Engineer: The site on 6-hydroxypseudooxynicotine dehydrogenase complex subunit alpha sets greasy and aromatic side chains beside an arginine-bearing loop, so our nanobody must suit both nonpolar and charged surfaces.

The target is: MKPAPFAYCRAGTLDEALDALRTHGADARVLAGGQSLVAMLNMRLARPQVLVDIMRIGALAEVRHAGGQLRIGAGVRQAALLARPGLAGEAPLLGLALPWVGHYQTRARGTVCGSVAHADPSAEIPLCLLALDGAVHLRSAAGARVIGAADFFLGTMQTARRDDELIEAVSLPDALSGRRCGFAEIGRRHGDFAIVAAAAVATADGVRLAIGGVADRPVLRLLPRIGGTALDDALNDIAWSLDARADFHADARYRRDLVRHLGRQVIGEALA

The starting binder is: EVQLVESGGGLVQAGGSLRLSCVASGIIIDEVTMAWYRQPPGNERDWVATISHRVTLEADSVKGRFTVSRDNAKNTLYLQMNSLEPEDTATYYCWDLAHKIWGQGTLVTVSS

Structure prediction before any mutation:
Amino acid sequence: MKPAPFAYCRAGTLDEALDALRTHGADARVLAGGQSLVAMLNMRLARPQVLVDIMRIGALAEVRHAGGQLRIGAGVRQAALLARPGLAGEAPLLGLALPWVGHYQTRARGTVCGSVAHADPSAEIPLCLLALDGAVHLRSAAGARVIGAADFFLGTMQTARRDDELIEAVSLPDALSGRRCGFAEIGRRHGDFAIVAAAAVATADGVRLAIGGVADRPVLRLLPRIGGTALDDALNDIAWSLDARADFHADARYRRDLVRHLGRQVIGEALA
Amino acid sequence: EVQLVESGGGLVQAGGSLRLSCVASGIIIDEVTMAWYRQPPGNERDWVATISHRVTLEADSVKGRFTVSRDNAKNTLYLQMNSLEPEDTATYYCWDLAHKIWGQGTLVTVSS
Repeated sequence: MKPAPFAYCRAGTLDEALDALRTHGADARVLAGGQSLVAMLNMRLARPQVLVDIMRIGALAEVRHAGGQLRIGAGVRQAALLARPGLAGEAPLLGLALPWVGHYQTRARGTVCGSVAHADPSAEIPLCLLALDGAVHLRSAAGARVIGAADFFLGTMQTARRDDELIEAVSLPDALSGRRCGFAEIGRRHGDFAIVAAAAVATADGVRLAIGGVADRPVLRLLPRIGGTALDDALNDIAWSLDARADFHADARYRRDLVRHLGRQVIGEALA
Repeated sequence: EVQLVESGGGLVQAGGSLRLSCVASGIIIDEVTMAWYRQPPGNERDWVATISHRVTLEADSVKGRFTVSRDNAKNTLYLQMNSLEPEDTATYYCWDLAHKIWGQGTLVTVSS
């Protein structure tokens, strides 16, 4: 059986990419970097007629500060961001989390925005974007819009992105720059997506705790500065809110155990 | 073929200590996430501790008393158990999360 034919468009400018998305709509898919296995799975599920490759668009390959934000363009590879001088001061959580993303070759090929667009519930970058109160910059031929991370992820591999939109960049607010953070995850193997991932960012009033791998999307909880039994109770409530299946479901019980223990660890790191 | 062989169990007085070992073959223990579970008589297996490449976790019931560790050169997982209580009486199993392989278990009995 022959695979269905599709066209490959290597866009040289942003306008070329946006025009292809406008013209082909749901039949087009953006290709950004080395997430080829994920793109192949999406093609099998959606069977796109056009792949729009954005990696030659130089304007998308920038990381810069603008307007109180750290802006990470759609062409920025994960390894390039990790190697950026000053990342630990700008977004320490990403410095902690990026080494967990697959192996080096995965990071060398994959883009930051590509992970956000894929929206795997276990992926580290969507989790960090939510924890850092980040935003997604969407662009179409008709205009631009910005959506906070809390509103962007809608379910397993489902996002607020429209069929004619490209993720042009993601951004992180300077207000959380330099805040203490914690990150930890447990997966089955080194380099696998997590069973549970936890990220914490200290704030003036407490902590932003984000949990990935349990729900169909990363989930954020805002906690006051608490410790001891009060923290344990809050983490237990969070664990049950994410997976309410009874304890005789061994996987559910283990995921709840991981949520409680990873949550306590990353909050401790953020508030130390 | 992946095999996990636990040892170090036995009878111990309350307040005592034991160190359990789990020798792995057919895998590289540093590449996978390993765990300790225990099964008290007449009960389900309960999680005790997990160790991955960069993270260790112990269950609340054993926190401060038990420590999970490994020796990559010997391809061996350890559980150091201190301040043992009668409630710690169980068969202890090591578990390879990646390959979903259990060891045979080692019995720990804590007498009062």

Analyst: Nothing here is made or tested; structures and outcomes are all predictions. Numbering runs sequentially along each chain, with no antibody scheme, and every swap is in the binder.

Engineer: Good or bad for binding: L to Y at position 57 and E to D at 58 in CDR2, with L to Y at 97 in CDR3?

Analyst: Very bad, by prediction. Binder L57 lies against target I186, H261 and L262, and binder L97 against target R188 and Y254. The mutant has no reliable placement, perhaps because the tyrosines crowd these surfaces. The start remains the incumbent, our best so far.

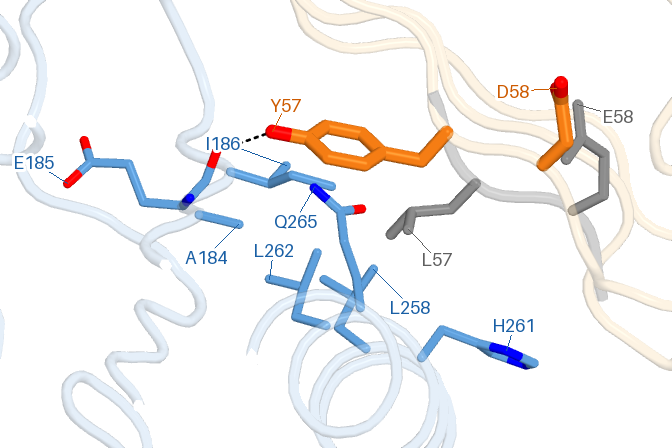
L to Y at position 57 and E to D at 58 near target I186, H261 and L262, with old side chains gray, new ones orange and target residues blue. Throughout, dashed lines are the polar contacts of just the one model drawn; the discussion ignores those that don't recur across predictions.

Engineer: Rate T to S at position 56 in CDR2 with K to N at 100 in CDR3: helps, hurts, or neutral?

Analyst: It helps predicted binding and becomes the incumbent. Either residue at 56 only grazes target Q265. Binder K100 sits near the likewise positive target R188, whereas asparagine makes no lasting contact, so relieved repulsion is plausible. Binder A98 also gains a backbone hydrogen bond to target R189.

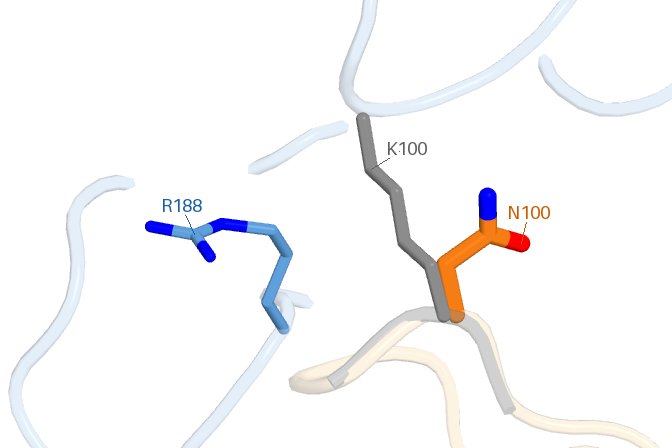
K to N at position 100, near target R188.

Engineer: Is S to G at position 52 in CDR2, with L to F at 97, an improvement?

Analyst: No, a large predicted step backward. Binder S52 skims target E185 and I186, and binder L97 rests on target Y254. The mutant cannot be confidently placed; a ring at 97 may be too bulky.

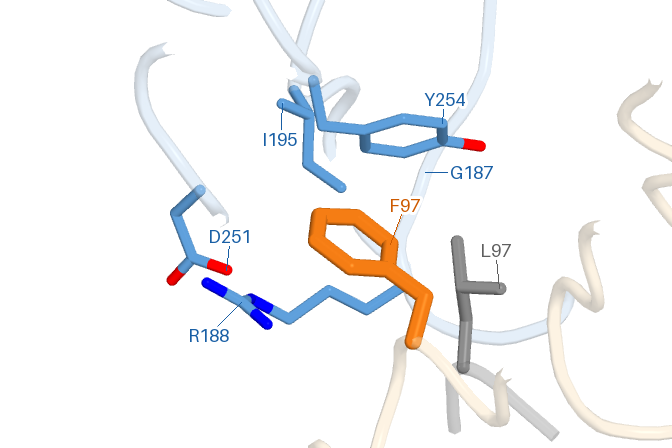
L to F at position 97, near target R188, I195 and Y254.

Engineer: Would T to Y at position 33 in CDR1, with R to Y at 54 in CDR2, be preferred?

Analyst: No, the incumbent is expected to bind far better. Its T33 hydrogen-bonds to the backbone of target G187 and R188, and its R54 to that of target P99. No dependable pose emerges, possibly because tyrosines cannot reproduce that geometry.

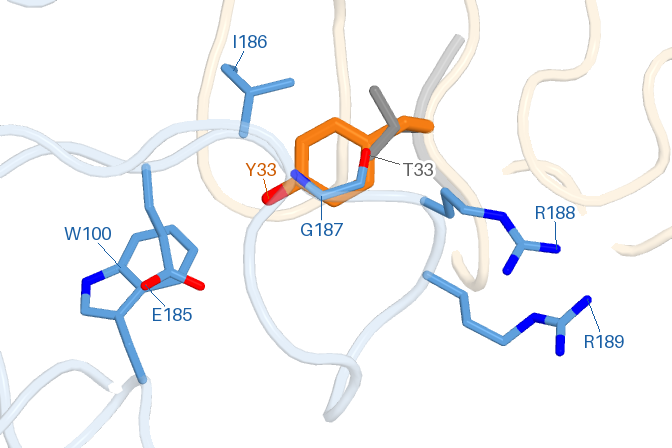
T to Y at position 33, near target G187 and R188.

Engineer: Does E to L at position 58, with L to V at 97, bind less or more avidly?

Analyst: About equally, as modelled, so the incumbent stays. Binder V97 keeps the packing on target Y254 and adds a backbone hydrogen bond to target R188, while binder positions 58 and 60 lose their bonds to target H261. These changes may cancel.

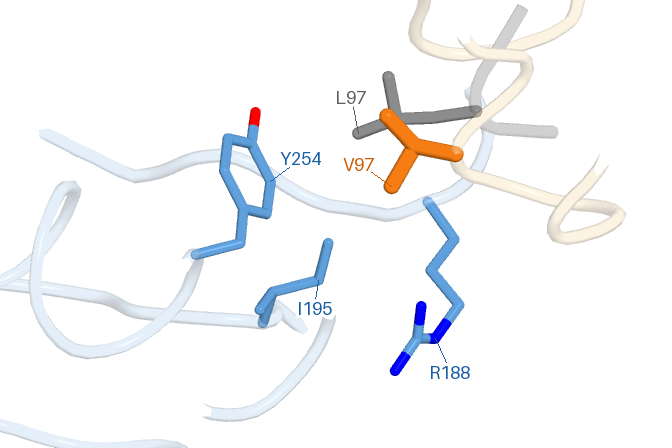
L to V at position 97, near target R188 and Y254.

Engineer: Good or bad: V to Q at position 32 in CDR1, with S to Y at 56?

Analyst: Very bad for predicted binding. Both positions only brush the target before and after, so their contacts don't explain it. Elsewhere, the losses include binder T50's packing on target I186.

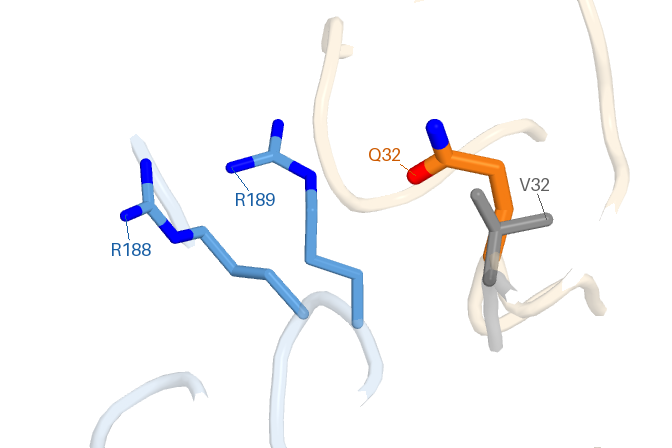
V to Q at position 32, near target R188 and R189.

Engineer: How do you rate V to W at position 32 with R to I at 54?

Analyst: It hurts computed binding greatly. The tryptophan gains packing on target R188 and R189, but the isoleucine, while still meeting target W100, loses arginine's packing and hydrogen bond with target P99. Binder E31 and D60 lose hydrogen bonds too. Added packing apparently cannot compensate.

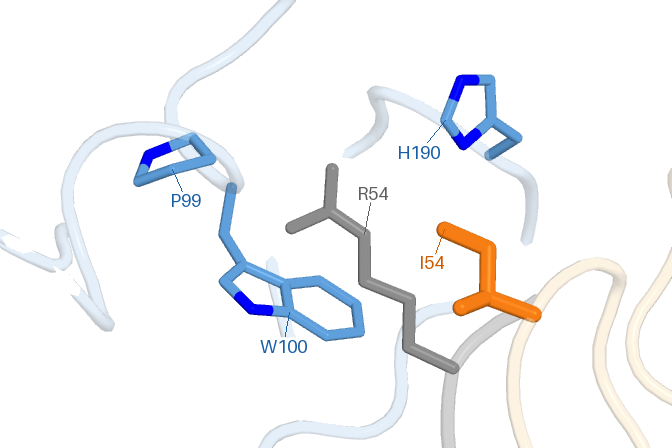
R to I at position 54, near target P99 and W100.

Engineer: Is V to W at position 32, with A to E at 98 in CDR3, an improvement?

Analyst: No, the prediction is far worse. The tryptophan leans on target R189, and the glutamate forms a salt bridge with target R188 and a hydrogen bond with target H249. But alanine's backbone bonds to target R188 and R189 disappear, which may outweigh the charge pairing.

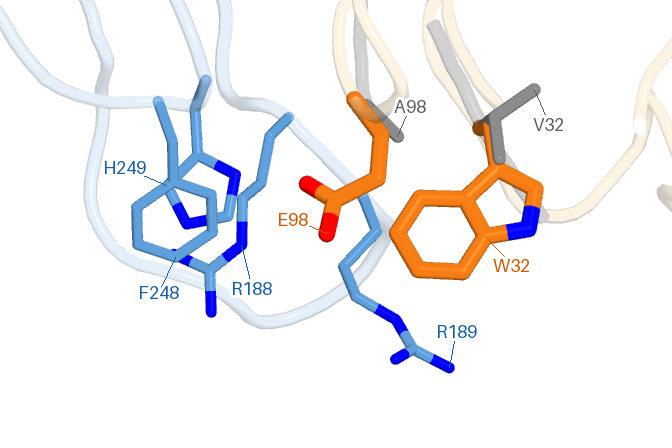
A to E at position 98 and V to W at 32 near target R188, R189 and H249, with the old binder laid onto the new pose.

Engineer: Would L to Q at position 97 with H to N at 99, both in CDR3, be preferred?

Analyst: Yes, it is predicted to bind better and becomes the incumbent. Glutamine keeps leucine's packing on target Y254 while hydrogen-bonding to it and to the backbone of target G187. Asparagine bonds to target R189, which histidine hardly reaches. Amides seem to suit these polar partners, though neither swap is isolated.

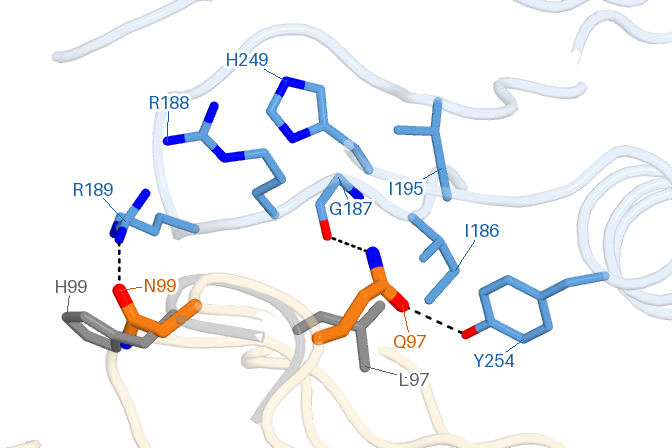
L to Q at position 97 and H to N at 99, near target G187, R189 and Y254.

Engineer: Is binding less or more avid with T to E at position 33, L to D at 57 and N to T at 99?

Analyst: Far less, by prediction, with no trustworthy pose. The swaps remove binder T33 and N99, which hydrogen-bond to the target loop, and put a charge where leucine covers target H261 and L262. Burying carboxylates is probably costly.

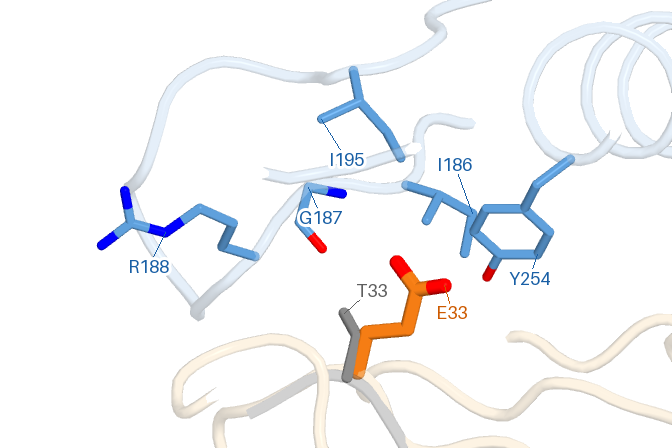
T to E at position 33 near target G187 and R188, with the mutant laid onto the earlier design's pose.

Engineer: Good or bad: I to V at position 29 in CDR1, with S to G at 52 and H to W at 53 in CDR2?

Analyst: Good for predicted binding, and this is the new incumbent. Positions 29 and 52 make little or no contact either way. Histidine only grazes target H190, whereas tryptophan spreads over target P99, W100 and H190. That broader ring plausibly offsets the backbone bonds lost by binder E31 and E58.

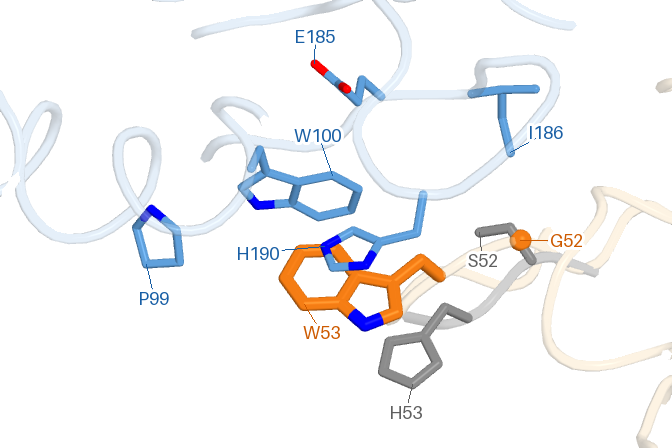
H to W at position 53 and S to G at 52, near target P99, W100 and H190.

Engineer: Rate W to G at position 53, V to I at 55 and L to M at 57, all in CDR2.

Analyst: It badly hurts modelled binding. Isoleucine trades target W100 for target A184 and L262, and methionine adds target L258. Glycine, however, gives up all the tryptophan's packing, a likely cause.

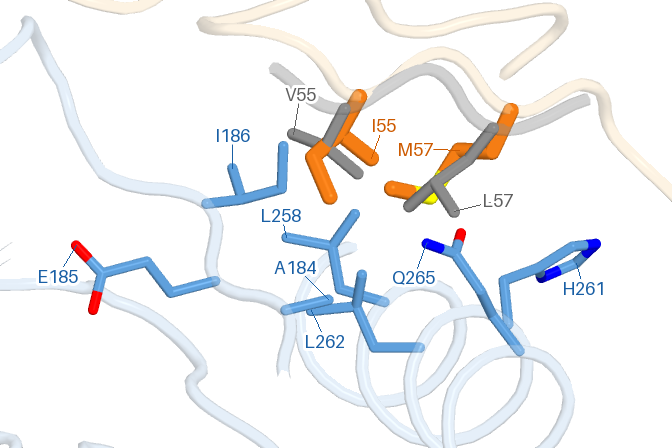
V to I at position 55 and L to M at 57, near target I186, L258 and L262.

Engineer: Does V to F at position 32, with T to D at 50 in CDR2 and N to G at 99, improve on the incumbent?

Analyst: No, predicted binding falls sharply and the placement is uncertain. Binder T50 sits against target I186 and hydrogen-bonds to target Y254, a setting that may disfavor charge. Glycine also lacks asparagine's amide for engaging target R189.

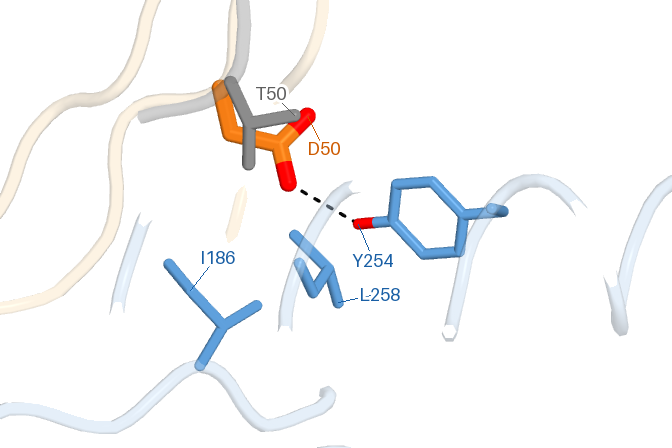
T to D at position 50, near target I186 and Y254.

Engineer: Would A to M at position 59 in CDR2, with Q to I at 97, be preferred?

Analyst: No, the incumbent is expected to bind better. Either residue at 59 merely skims target H261. Isoleucine still meets target Y254 but lacks glutamine's hydrogen bonds to it and to target G187, the probable cost.

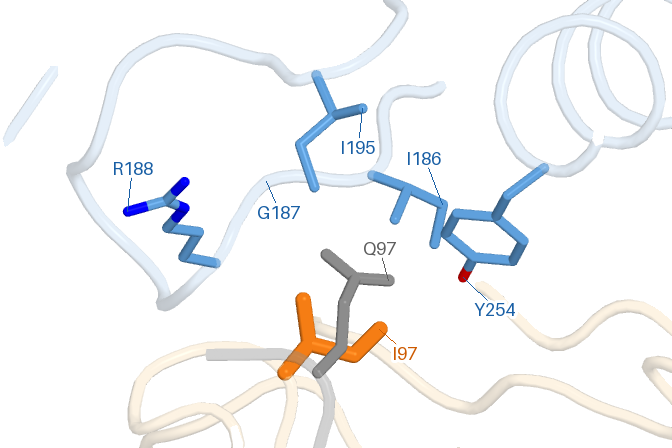
Q to I at position 97, near target G187 and Y254.

Engineer: Does W to H at position 53, with Q to L at 97, bind less or more avidly?

Analyst: Less avidly, as computed. Histidine hydrogen-bonds to target H190 but loses target P99. Leucine adds packing on target I195 but forfeits glutamine's hydrogen bonds. Either loss could matter.

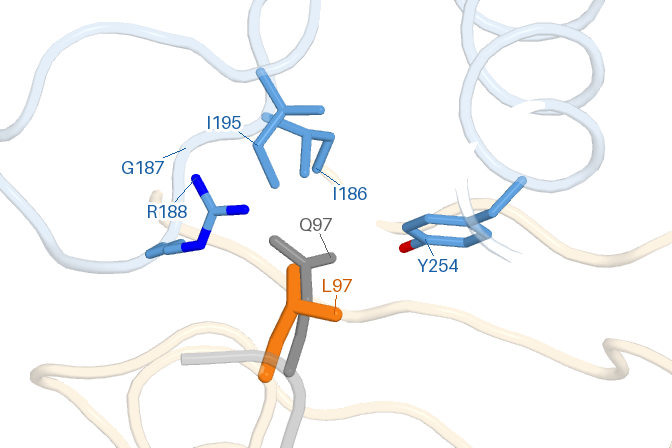
Q to L at position 97, near target G187, I195 and Y254.

Engineer: Which design is best overall?

Analyst: The incumbent, predicted to bind far better than the start, with a confidently modelled interface. It carries V29, G52, W53, S56, Q97, N99 and N100.

Its sequence is: EVQLVESGGGLVQAGGSLRLSCVASGIIVDEVTMAWYRQPPGNERDWVATIGWRVSLEADSVKGRFTVSRDNAKNTLYLQMNSLEPEDTATYYCWDQANNIWGQGTLVTVSS

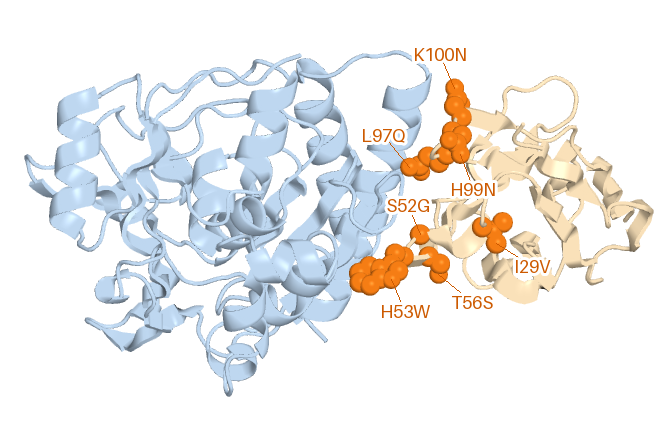
The final complex, with the target pale blue, the binder pale orange and side chains that differ from the start as orange spheres.

Engineer: What does this target want from a binder?

Analyst: The predictions favor hydrogen bonds to target G187, R188, R189 and Y254, from threonines at binder positions 33 and 50 and amides at 97 and 99. They favor a broad aromatic at binder 53 against target P99, W100 and H190, and aliphatic side chains at binder 55 and 57. The binder's framework contributes too: its W47 lies on target Y254 and H261, and its D60 pairs with target R264.

On the binder, they suggest avoiding rings at 97, larger residues at 32 and 33, acids at 50, 57 and 98, positive charge at 100, and replacing R54. Every mutant combines swaps, so these single-position preferences remain inferences.